# Design review: an antibody Fv against 5-carboxymethyl-2-hydroxymuconate isomerase

The target was 5-carboxymethyl-2-hydroxymuconate isomerase from Gammaproteobacteria.

Target sequence: MPHFIIEYSEMIATEVQIPALLDAVHAAALSSELFPESHIKTRVIPVKFYRVGGGGHSFIHAQLRMKFGRSDAQKRALSHSVLAAIKNQRWPADVVTVEVVDMDVASYAKYIL

Starting Fv: VH: QVQLVQSGAEVKKPGSSVKVSCKASGGSLSKFWLSWVRQAPGQGLEWMGWINSFPGTTNYAQKFQGRVIITADESSNTAYMELNSLKSEDTAVYYCAKGATFRGPSGSTLYTLALDIWGQGTMVTVSS VL: DIVLTQTPLSLPVSLGDQASISCRSSQSVVVYGGKAYLHWYLQKPGQSPKLLIYKASNRASGVPDRFSGSGSGTDFTLKISRVEAEDLGVYFCSQESYNGGITFGAGTKLELK

This is the structural model for those sequences.
């Protein structure tokens, strides 16, 4: 149900370092107690083509997509917690951003095998 | 297609410094991790550190922390390794080497420290 | 730090023999996407090292299929199915770790009896 999508400038880390980024976001989301762990889907995507401002800068961006219904206070606490978890790892990214995105409940479809 | 060509052999006195260059061709230094590795005569390989010239980060092996400085000049496509306070134990061949890259999703690049391209090596001799 | 122990340190062979070289890690080698980040190099006399195997089992470009790598966790093996004269030299294993560093094994010298 919740989907945590982390995009990063591809040159900030080697392949072996990237699982730490994934794990930090996943752990912060789990610590929020907003989601059963079995529902959380976290992934990390390297980005080759990007521009931050006028150029020459790198980024990490996390989209925390969830079903509508959490309060603004819950969403703010979650985004600040995830941001802190990423910052504490000291990635060489010029900007780190986190957003919470409410998904449309009525159109969400799921199949579990 | 990337090639790495290093500066020539050096003879140094104890207590001095050496700066070895590594010029890349066939690709930009900004597109891969570059490591420095040394090998004392008859001995194995010893990793000293790497530079990622975009975003401009370095990482040094603990043994060399405080004595090694790795830099890059993007305009000349050349990396440098400077080793300070030389001792006779620093007599070795010094190599620069490129980390292998792989194609990731949506045309992205995945980076590793599998050293797929090596310079020819630079002999540094430290003697009285 | 992770220590890689290679055995044997010297491996005398006849041309045409099968050769097997072991690399044992003091800790589990990092795994991502089902692949361990352990690599193998050959250094021929008077030459720079050359990458043979990356991520435990993948042959680098131009490496003959008589070379194979296997293993997981702490135990890794490089095999040469039929040793040729051009295979003589020193073989090194290496690993890359979460801290972004590299360590090498001490080397195994493959030499004629």
């Amino acid at each position: 149900m919740p989907h945590f999508i982390i995009e990063y400038s591809e040159m900030i880390a080697t392949e072996v370092q990237i699982p730490a980024l994934l794990d930090a976001v996943h752990a912060a989301a789990l610590s929020s107690e907003l989601f059963p762990e079995s529902h959380i889907k976290t992934r990390v995507i390297p980005v080759k083509f990007y521009r931050v401002g006028g150029g020459g800068h790198s980024f990490i961006h996390a989209q925390l997509r969830m079903k509508f219904g959490r309060s603004d206070a819950q969403k703010r606490a979650l985004s600040h917690s995830v941001l802190a978890a990423i910052k504490n790892q000291r990635w060489p990214a010029d900007v780190v951003t986190v957003e919470v995105v409410d998904m449309d409940v009525a159109s969400y479809a799921k199949y579990i095998l | 297609q990337v090639q790495l060509v290093q500066s020539g052999a050096e003879v140094k006195k104890p207590g001095s410094s050496v700066k070895v260059s590594c010029k890349a061709s066939g690709g930009s230094l900004s597109k891969f991790w570059l490591s420095w590795v040394r090998q004392a005569p008859g001995q194995g390989l010893e990793w000293m550190g790497w530079i990622n010239s975009f975003p401009g980060t370095t990482n040094y092996a603990q043994k060399f922390q405080g004595r090694v400085i790795i830099t890059a000049d993007e305009s000349s496509n050349t990396a440098y390794m400077e080793l300070n306070s030389l001792k006779s134990e620093d007599t070795a061949v010094y190599y620069c080497a490129k980390g292998a890259t792989f194609r990731g999703p949506s045309g992205s690049t995945l980076y590793t420290l599998a050293l797929d391209i090596w310079g020819q090596g630079t002999m540094v001799t430290v003697s009285s | 730090d992770i220590v890689l122990t290679q055995t044997p340190l010297s491996l005398p062979v006849s041309l045409g023999d099968q050769a097997s070289i072991s690399c044992r890690s003091s800790q589990s080698v990092v795994v991502y996407g089902g692949k361990a980040y352990l690599h193998w190099y050959l250094q021929k006399p008077g030459q720079s090292p050359k990458l043979l195997i990356y991520k435990a089992s993948n042959r680098a470009s131009g490496v003959p299929d008589r070379f194979s790598g296997s293993g997981s966790g702490t135990d890794f093996t490089l095999k040469i199915s039929r040793v040729e004269a051009e295979d003589l030299g020193v073989y090194f294993c290496s690993q890359e770790s979460y801290n972004g560093g590299i360590t090498f094994g001490a080397g195994t010298k493959l030499e004629l009896k």

Binder residues carry H: for the heavy chain or L: for the light, numbered sequentially along each chain. Unprefixed residues are the target's. All structures and outcomes here were computed, not measured.

The site centred on the largely helical stretch from Glu10 to Pro19, with Pro46, Lys48 and Pro92 nearby. In the starting design, CDR-H1 and CDR-H2 gathered around Met11, CDR-H3 spanned Glu10, Glu15 and Pro46, and the light chain met Glu15, Val16 and Pro19. Each candidate was built on the incumbent, the best design so far, and compared with it.

## 1. H:W33Y, H:Y111H, L:Y98T

These swaps left the Fv a stronger predicted binder. In CDR-H1, H:Trp33 had only packed against Met11 through Thr14. Tyrosine gave up Ile12 but hydrogen-bonded to the backbone of Met11 and Ala13, plausibly because its hydroxyl reached exposed peptide groups.

In CDR-H3, H:His111 lost the tyrosine's hydrogen bond to Glu10 but kept the backbone pairing with Glu15. In CDR-L3, the smaller L:Thr98 only grazed Val16, where tyrosine had packed. No swap was isolated, and all three entered the new incumbent.

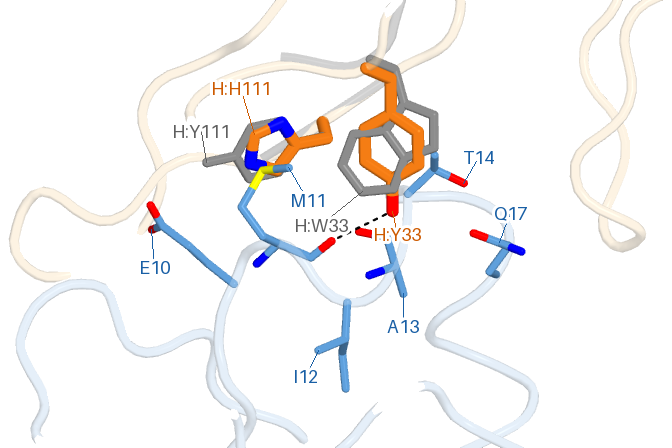
H:W33Y and H:Y111H beside Glu10 to Thr14, with old side chains gray, new ones orange and target residues blue. The close-ups each come from a single predicted structure, whose polar contacts are dashed; a bond that most other predictions lack is treated as absent in the text.

## 2. H:G104T, L:Y37F, L:G100A

This set left predicted affinity about as it was. In CDR-L1, L:Phe37 still packed on Glu15 and Val16 but lacked the hydroxyl that had bonded to Glu15. The methyl of L:Ala100 made fuller contact with Gln17. H:Thr104 brushed Pro46, while H:Pro105 lost that contact and H:Arg103 approached the like-charged Lys48. Gains and losses may have cancelled, and the incumbent stayed.

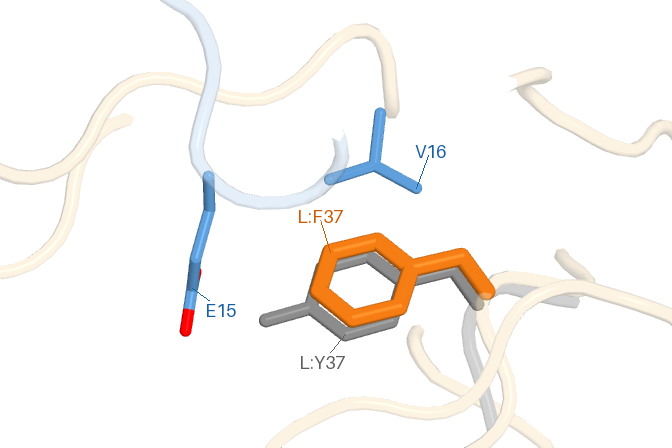
L:Y37F beside Glu15 and Val16.

## 3. H:K31S, L:Y32F, L:E96Y

This candidate's predicted grip was far looser than the incumbent's, and no reliable pose emerged. H:Lys31 had only skimmed Met11, L:Tyr32 had packed on Glu15 and Pro19, and L:Glu96 had rested on Val16. A bulky ring at L:96 may have crowded Val16, though no dependable structure could confirm that.

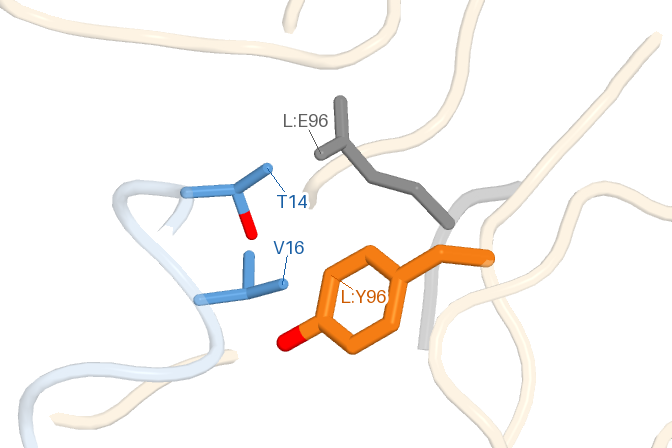
L:E96Y near Thr14 and Val16, overlaid on the incumbent's pose.

## 4. H:K31H, H:G107D, L:T98M

Set against the incumbent, this candidate was predicted to bind more weakly. H:His31 and L:Met98 remained as peripheral as the residues they replaced, and H:Asp107 added a backbone hydrogen bond to Lys48. The contacts did not explain the decline, though losing glycine's flexibility might have strained CDR-H3.

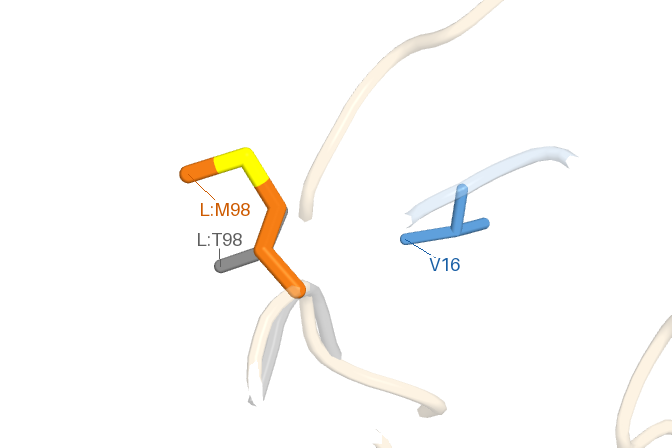
L:T98M beside Val16.

## 5. H:S30T, H:G107L, H:S108L

These swaps made the Fv a much weaker predicted binder, with no settled placement on the target. H:Ser30 had lain at the fringe of Met11. In CDR-H3, H:Gly107 had brushed Lys48 and H:Ser108 had packed on Pro46. Adjacent leucines may have been too bulky for a loop running so close to the surface.

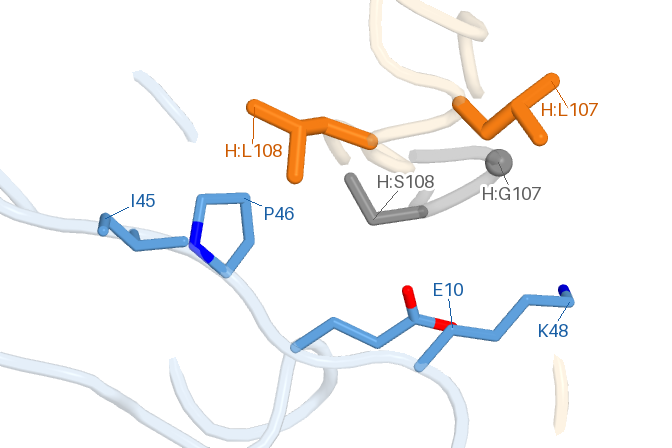
H:S108L and H:G107L near Glu10, Ile45, Pro46 and Lys48, overlaid on the incumbent's pose.

## 6. H:P105L, H:L110N, L:K55R

This combination sharply weakened predicted affinity. H:Leu105 lost the proline's packing on Pro46, and the polar H:Asn110 only grazed Glu15 and Pro46, where leucine had packed. In CDR-L2, L:Arg55 preserved the salt bridge to Glu15. Lost nonpolar cover around Pro46 was therefore the likelier cause.

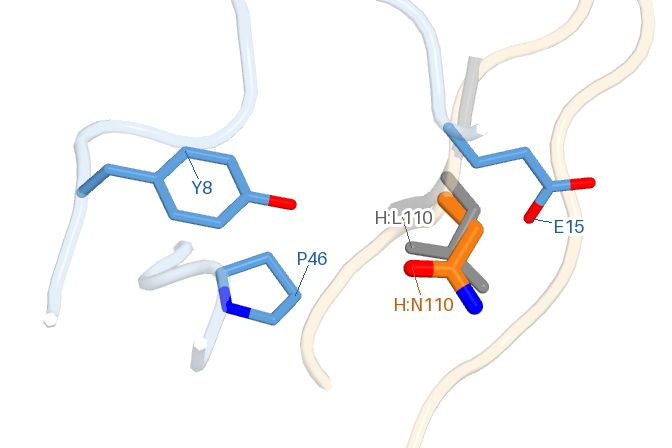
H:L110N near Tyr8, Glu15 and Pro46.

## 7. H:P55A, L:Y37F, L:G100A

The modelled grip was tighter than before. In CDR-H2, H:Ala55 kept the proline's contact with Pro92 but released Met11 and Ile12, while neighbouring H:Phe54 gained packing on Met11. L:Phe37 again gave up the hydrogen bond to Glu15, L:Ala100 again packed on Gln17, and L:Tyr32 picked up Ile18.

The same light-chain pair had made little difference in candidate 2, so either H:P55A helped here or H:G104T had masked a benefit there. All three swaps were carried forward in the new incumbent.

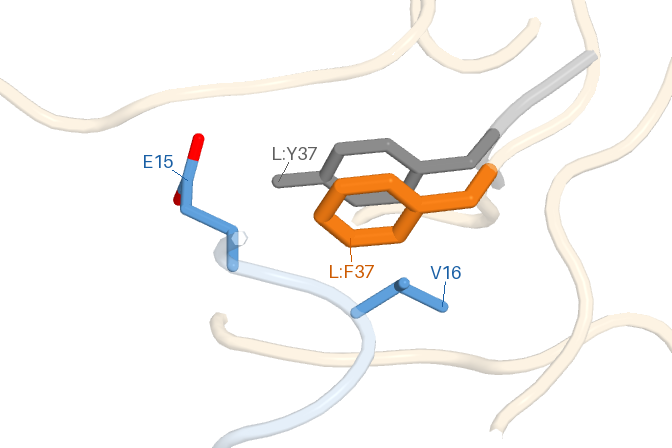
L:Y37F next to Glu15 and Val16.

## 8. H:T57H, H:L115F, L:G33R

Compared with the incumbent, this candidate was expected to bind far more weakly. Yet H:His57 packed on Pro92, which threonine had hardly reached, and L:Arg33 added a salt bridge to Glu15. H:Phe54 shifted from Ser58 to the target's His57, and H:115 made no lasting target contact with either side chain. These contacts left the drop unexplained. Added bulk may have disturbed the loops themselves.

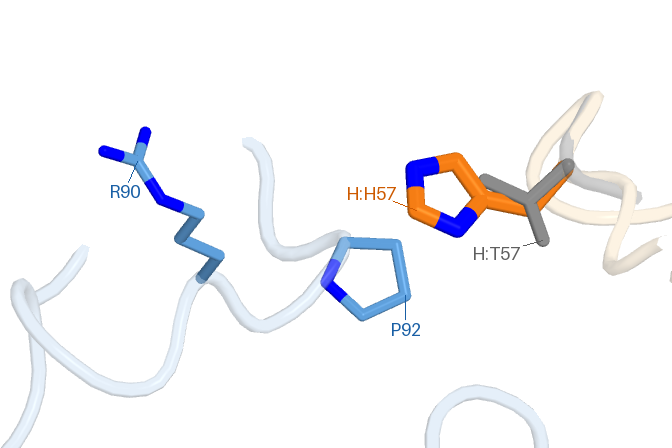
H:T57H near Arg90 and Pro92.

## 9. H:N52Q, H:F54I, L:F37Y

These swaps left a far weaker predicted binder. H:Gln52 kept the asparagine's hydrogen bond to the Met11 backbone, and L:Tyr37 restored the bond to Glu15. However, H:Ile54 reached only Met11, whereas phenylalanine had also covered Ile12 and Ser58. H:Tyr33 lost its packing on Met11, H:Ala55 left Pro92, and H:Thr109 lost its bond to Lys48. Reshaping CDR-H2 may have loosened the surrounding heavy-chain contacts.

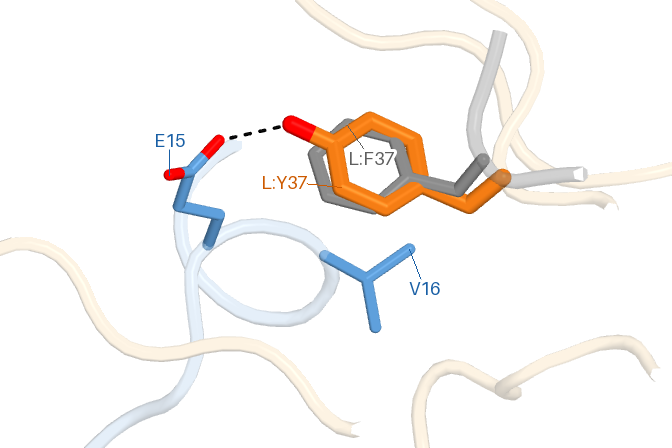
L:F37Y beside Glu15 and Val16.

## 10. H:Y33W, H:S108R, L:E96R

This set greatly reduced predicted affinity and yielded no trustworthy pose. Tryptophan removed the hydroxyl suited to the Met11 and Ala13 backbone, although the starting design had accommodated it. The long, positive arginines were the stronger suspects: one replaced a small serine against Pro46, near Lys48, and the other reversed a charge beside Val16.

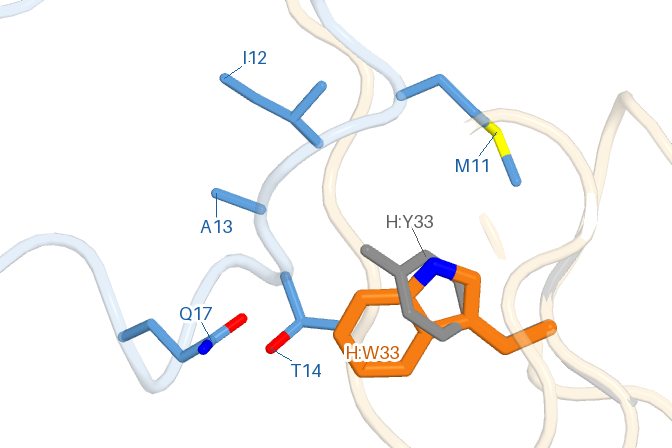
H:Y33W near Met11 to Thr14, overlaid on the incumbent's pose.

## 11. H:T112R, L:F37Y, L:E96M

The predicted grip was much looser, and the complex could not be placed reliably. H:Thr112 had sat at the edge of Glu15, where arginine might have paired with the acid but needed far more room. L:Met96 removed the carboxylate beside Val16. Tyrosine at L:37 had fitted against Glu15 and Val16 in earlier incumbents, making it the least likely culprit.

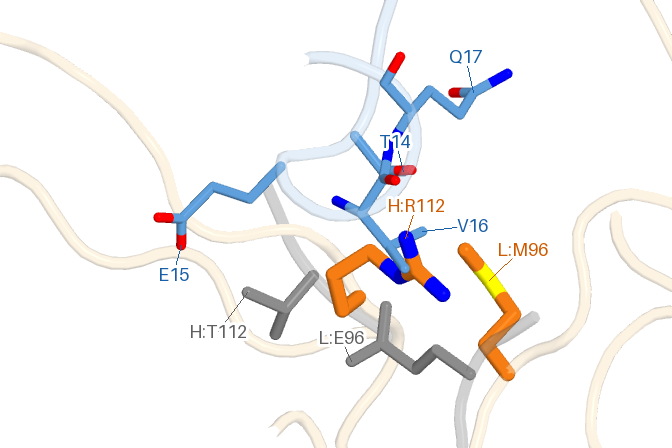
H:T112R and L:E96M near Thr14 to Gln17, overlaid on the incumbent's pose.

## 12. H:K31F, H:Y33F, H:S108E

Against the incumbent, this candidate was predicted to bind far more weakly, with no convincing pose. H:Phe33 lacked the hydroxyl to bond with the Met11 and Ala13 backbone, and H:Phe31 put a ring at the margin of Met11. H:Glu108 brought length and charge to a serine's place against nonpolar Pro46. Any of these could have contributed.

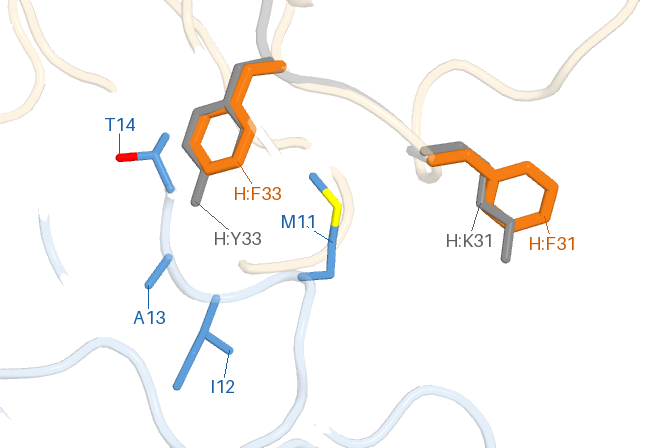
H:Y33F and H:K31F near Met11 to Thr14.

## 13. H:S108T, H:L113I, L:F37L

These swaps left the Fv a much weaker predicted binder, again without a dependable pose. The original residues had all packed on the target: H:Ser108 on Pro46, H:Leu113 on Thr14, and L:Phe37 on Glu15 and Val16. Threonine and isoleucine branch close to the backbone, and leucine lacks a flat ring, so these surfaces may have depended on exact shape.

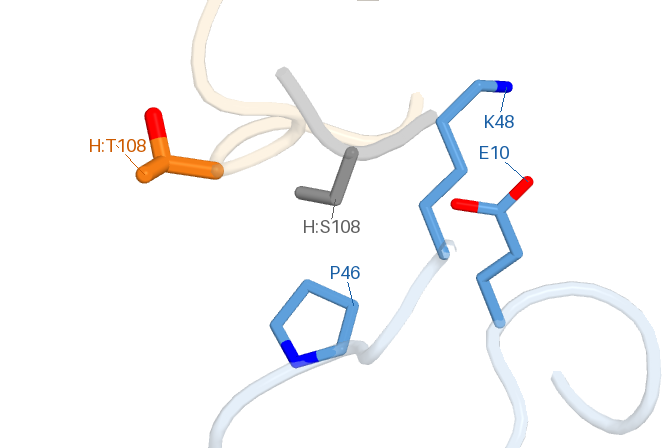
H:S108T near Glu10, Pro46 and Lys48, overlaid on the incumbent's pose.

## 14. H:Y33K, H:F54M, L:Y32I

This trio lowered predicted affinity steeply, and no credible pose was found. Each swap removed an aromatic ring: H:Tyr33 from Met11 and Thr14, H:Phe54 from Met11, Ile12 and Ser58, and L:Tyr32 from Ile18 and Pro19. Flexible or smaller replacements probably could not provide the same broad, rigid packing.

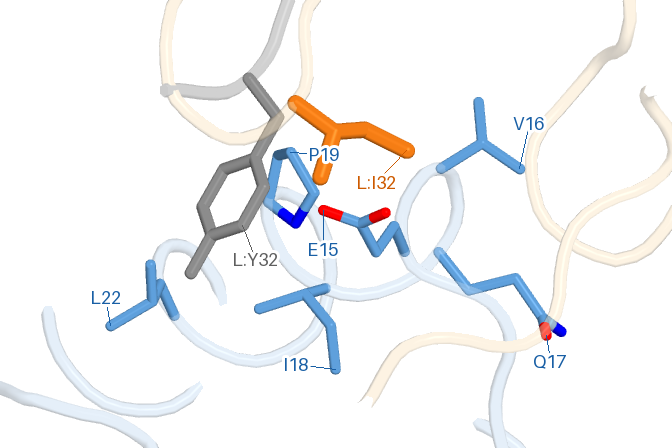
L:Y32I near Glu15 to Pro19 and Leu22, overlaid on the incumbent's pose.

## 15. H:T57F, H:R103E, H:T112V

The modelled grip was far looser than before. H:Phe57 packed on Pro92 and H:Val112 on Glu15, both closer contacts than the threonines had made. H:103 had no persistent target contact with either charge. The contacts did not account for the loss, but as in candidate 8, a ring at H:57 accompanied a large drop.

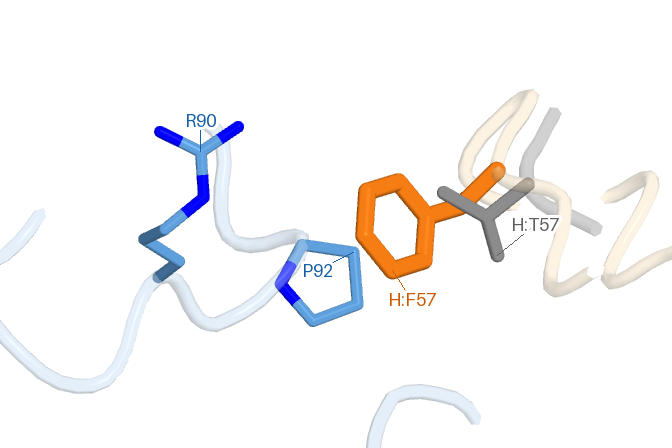
H:T57F near Arg90 and Pro92.

## The final design and what the target wants

Candidate 7 was the best overall, carrying H:W33Y, H:P55A, H:Y111H, L:Y37F, L:Y98T and L:G100A. It was predicted to bind far better than the starting design, with moderate confidence in its interface.

Final Fv: VH: QVQLVQSGAEVKKPGSSVKVSCKASGGSLSKFYLSWVRQAPGQGLEWMGWINSFAGTTNYAQKFQGRVIITADESSNTAYMELNSLKSEDTAVYYCAKGATFRGPSGSTLHTLALDIWGQGTMVTVSS VL: DIVLTQTPLSLPVSLGDQASISCRSSQSVVVYGGKAFLHWYLQKPGQSPKLLIYKASNRASGVPDRFSGSGSGTDFTLKISRVEAEDLGVYFCSQESTNAGITFGAGTKLELK

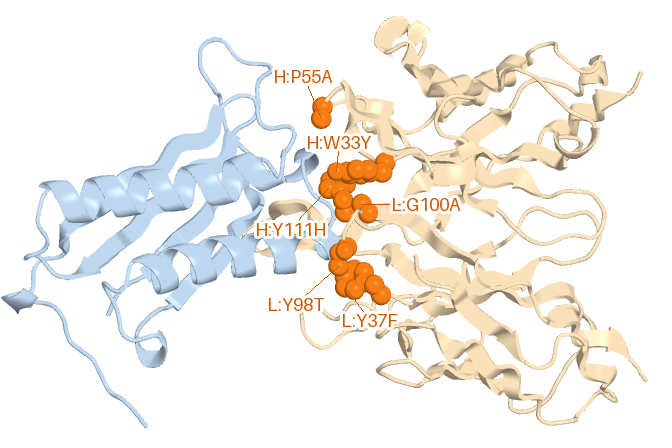
The final complex, with the target pale blue, the binder pale orange and side chains changed from the start as orange spheres.

The predictions favored aromatic packing and backbone hydrogen bonds around Met11, supplied by H:Tyr33, H:Asn52 and H:Phe54, with a small H:Ala55 against Pro92. In CDR-H3, they favored compact H:Pro105 and H:Ser108 on Pro46, polar H:Thr109 bonding to Glu10 and Lys48, and leucines at H:110 and H:113 on Glu15 and Thr14. H:His111 maintained the backbone pairing with Glu15.

On the light chain, the favored arrangement paired positive L:Lys55 with Glu15, laid rings at L:32 and L:37 along Glu15 to Pro19, and set L:Val30 and L:Glu96 against Val16 and a small L:Ala100 against Gln17.

Because swaps always came in groups, the warnings are inferences. Every candidate that replaced H:Ser108, L:Glu96 or H:Tyr33 lost a reliable pose. The predictions also disfavored rings at H:57, replacing H:Gly107 and removing packing from Pro46. Preserving the close fit along the helical stretch looked safer than adding bulk for new contacts at its edges.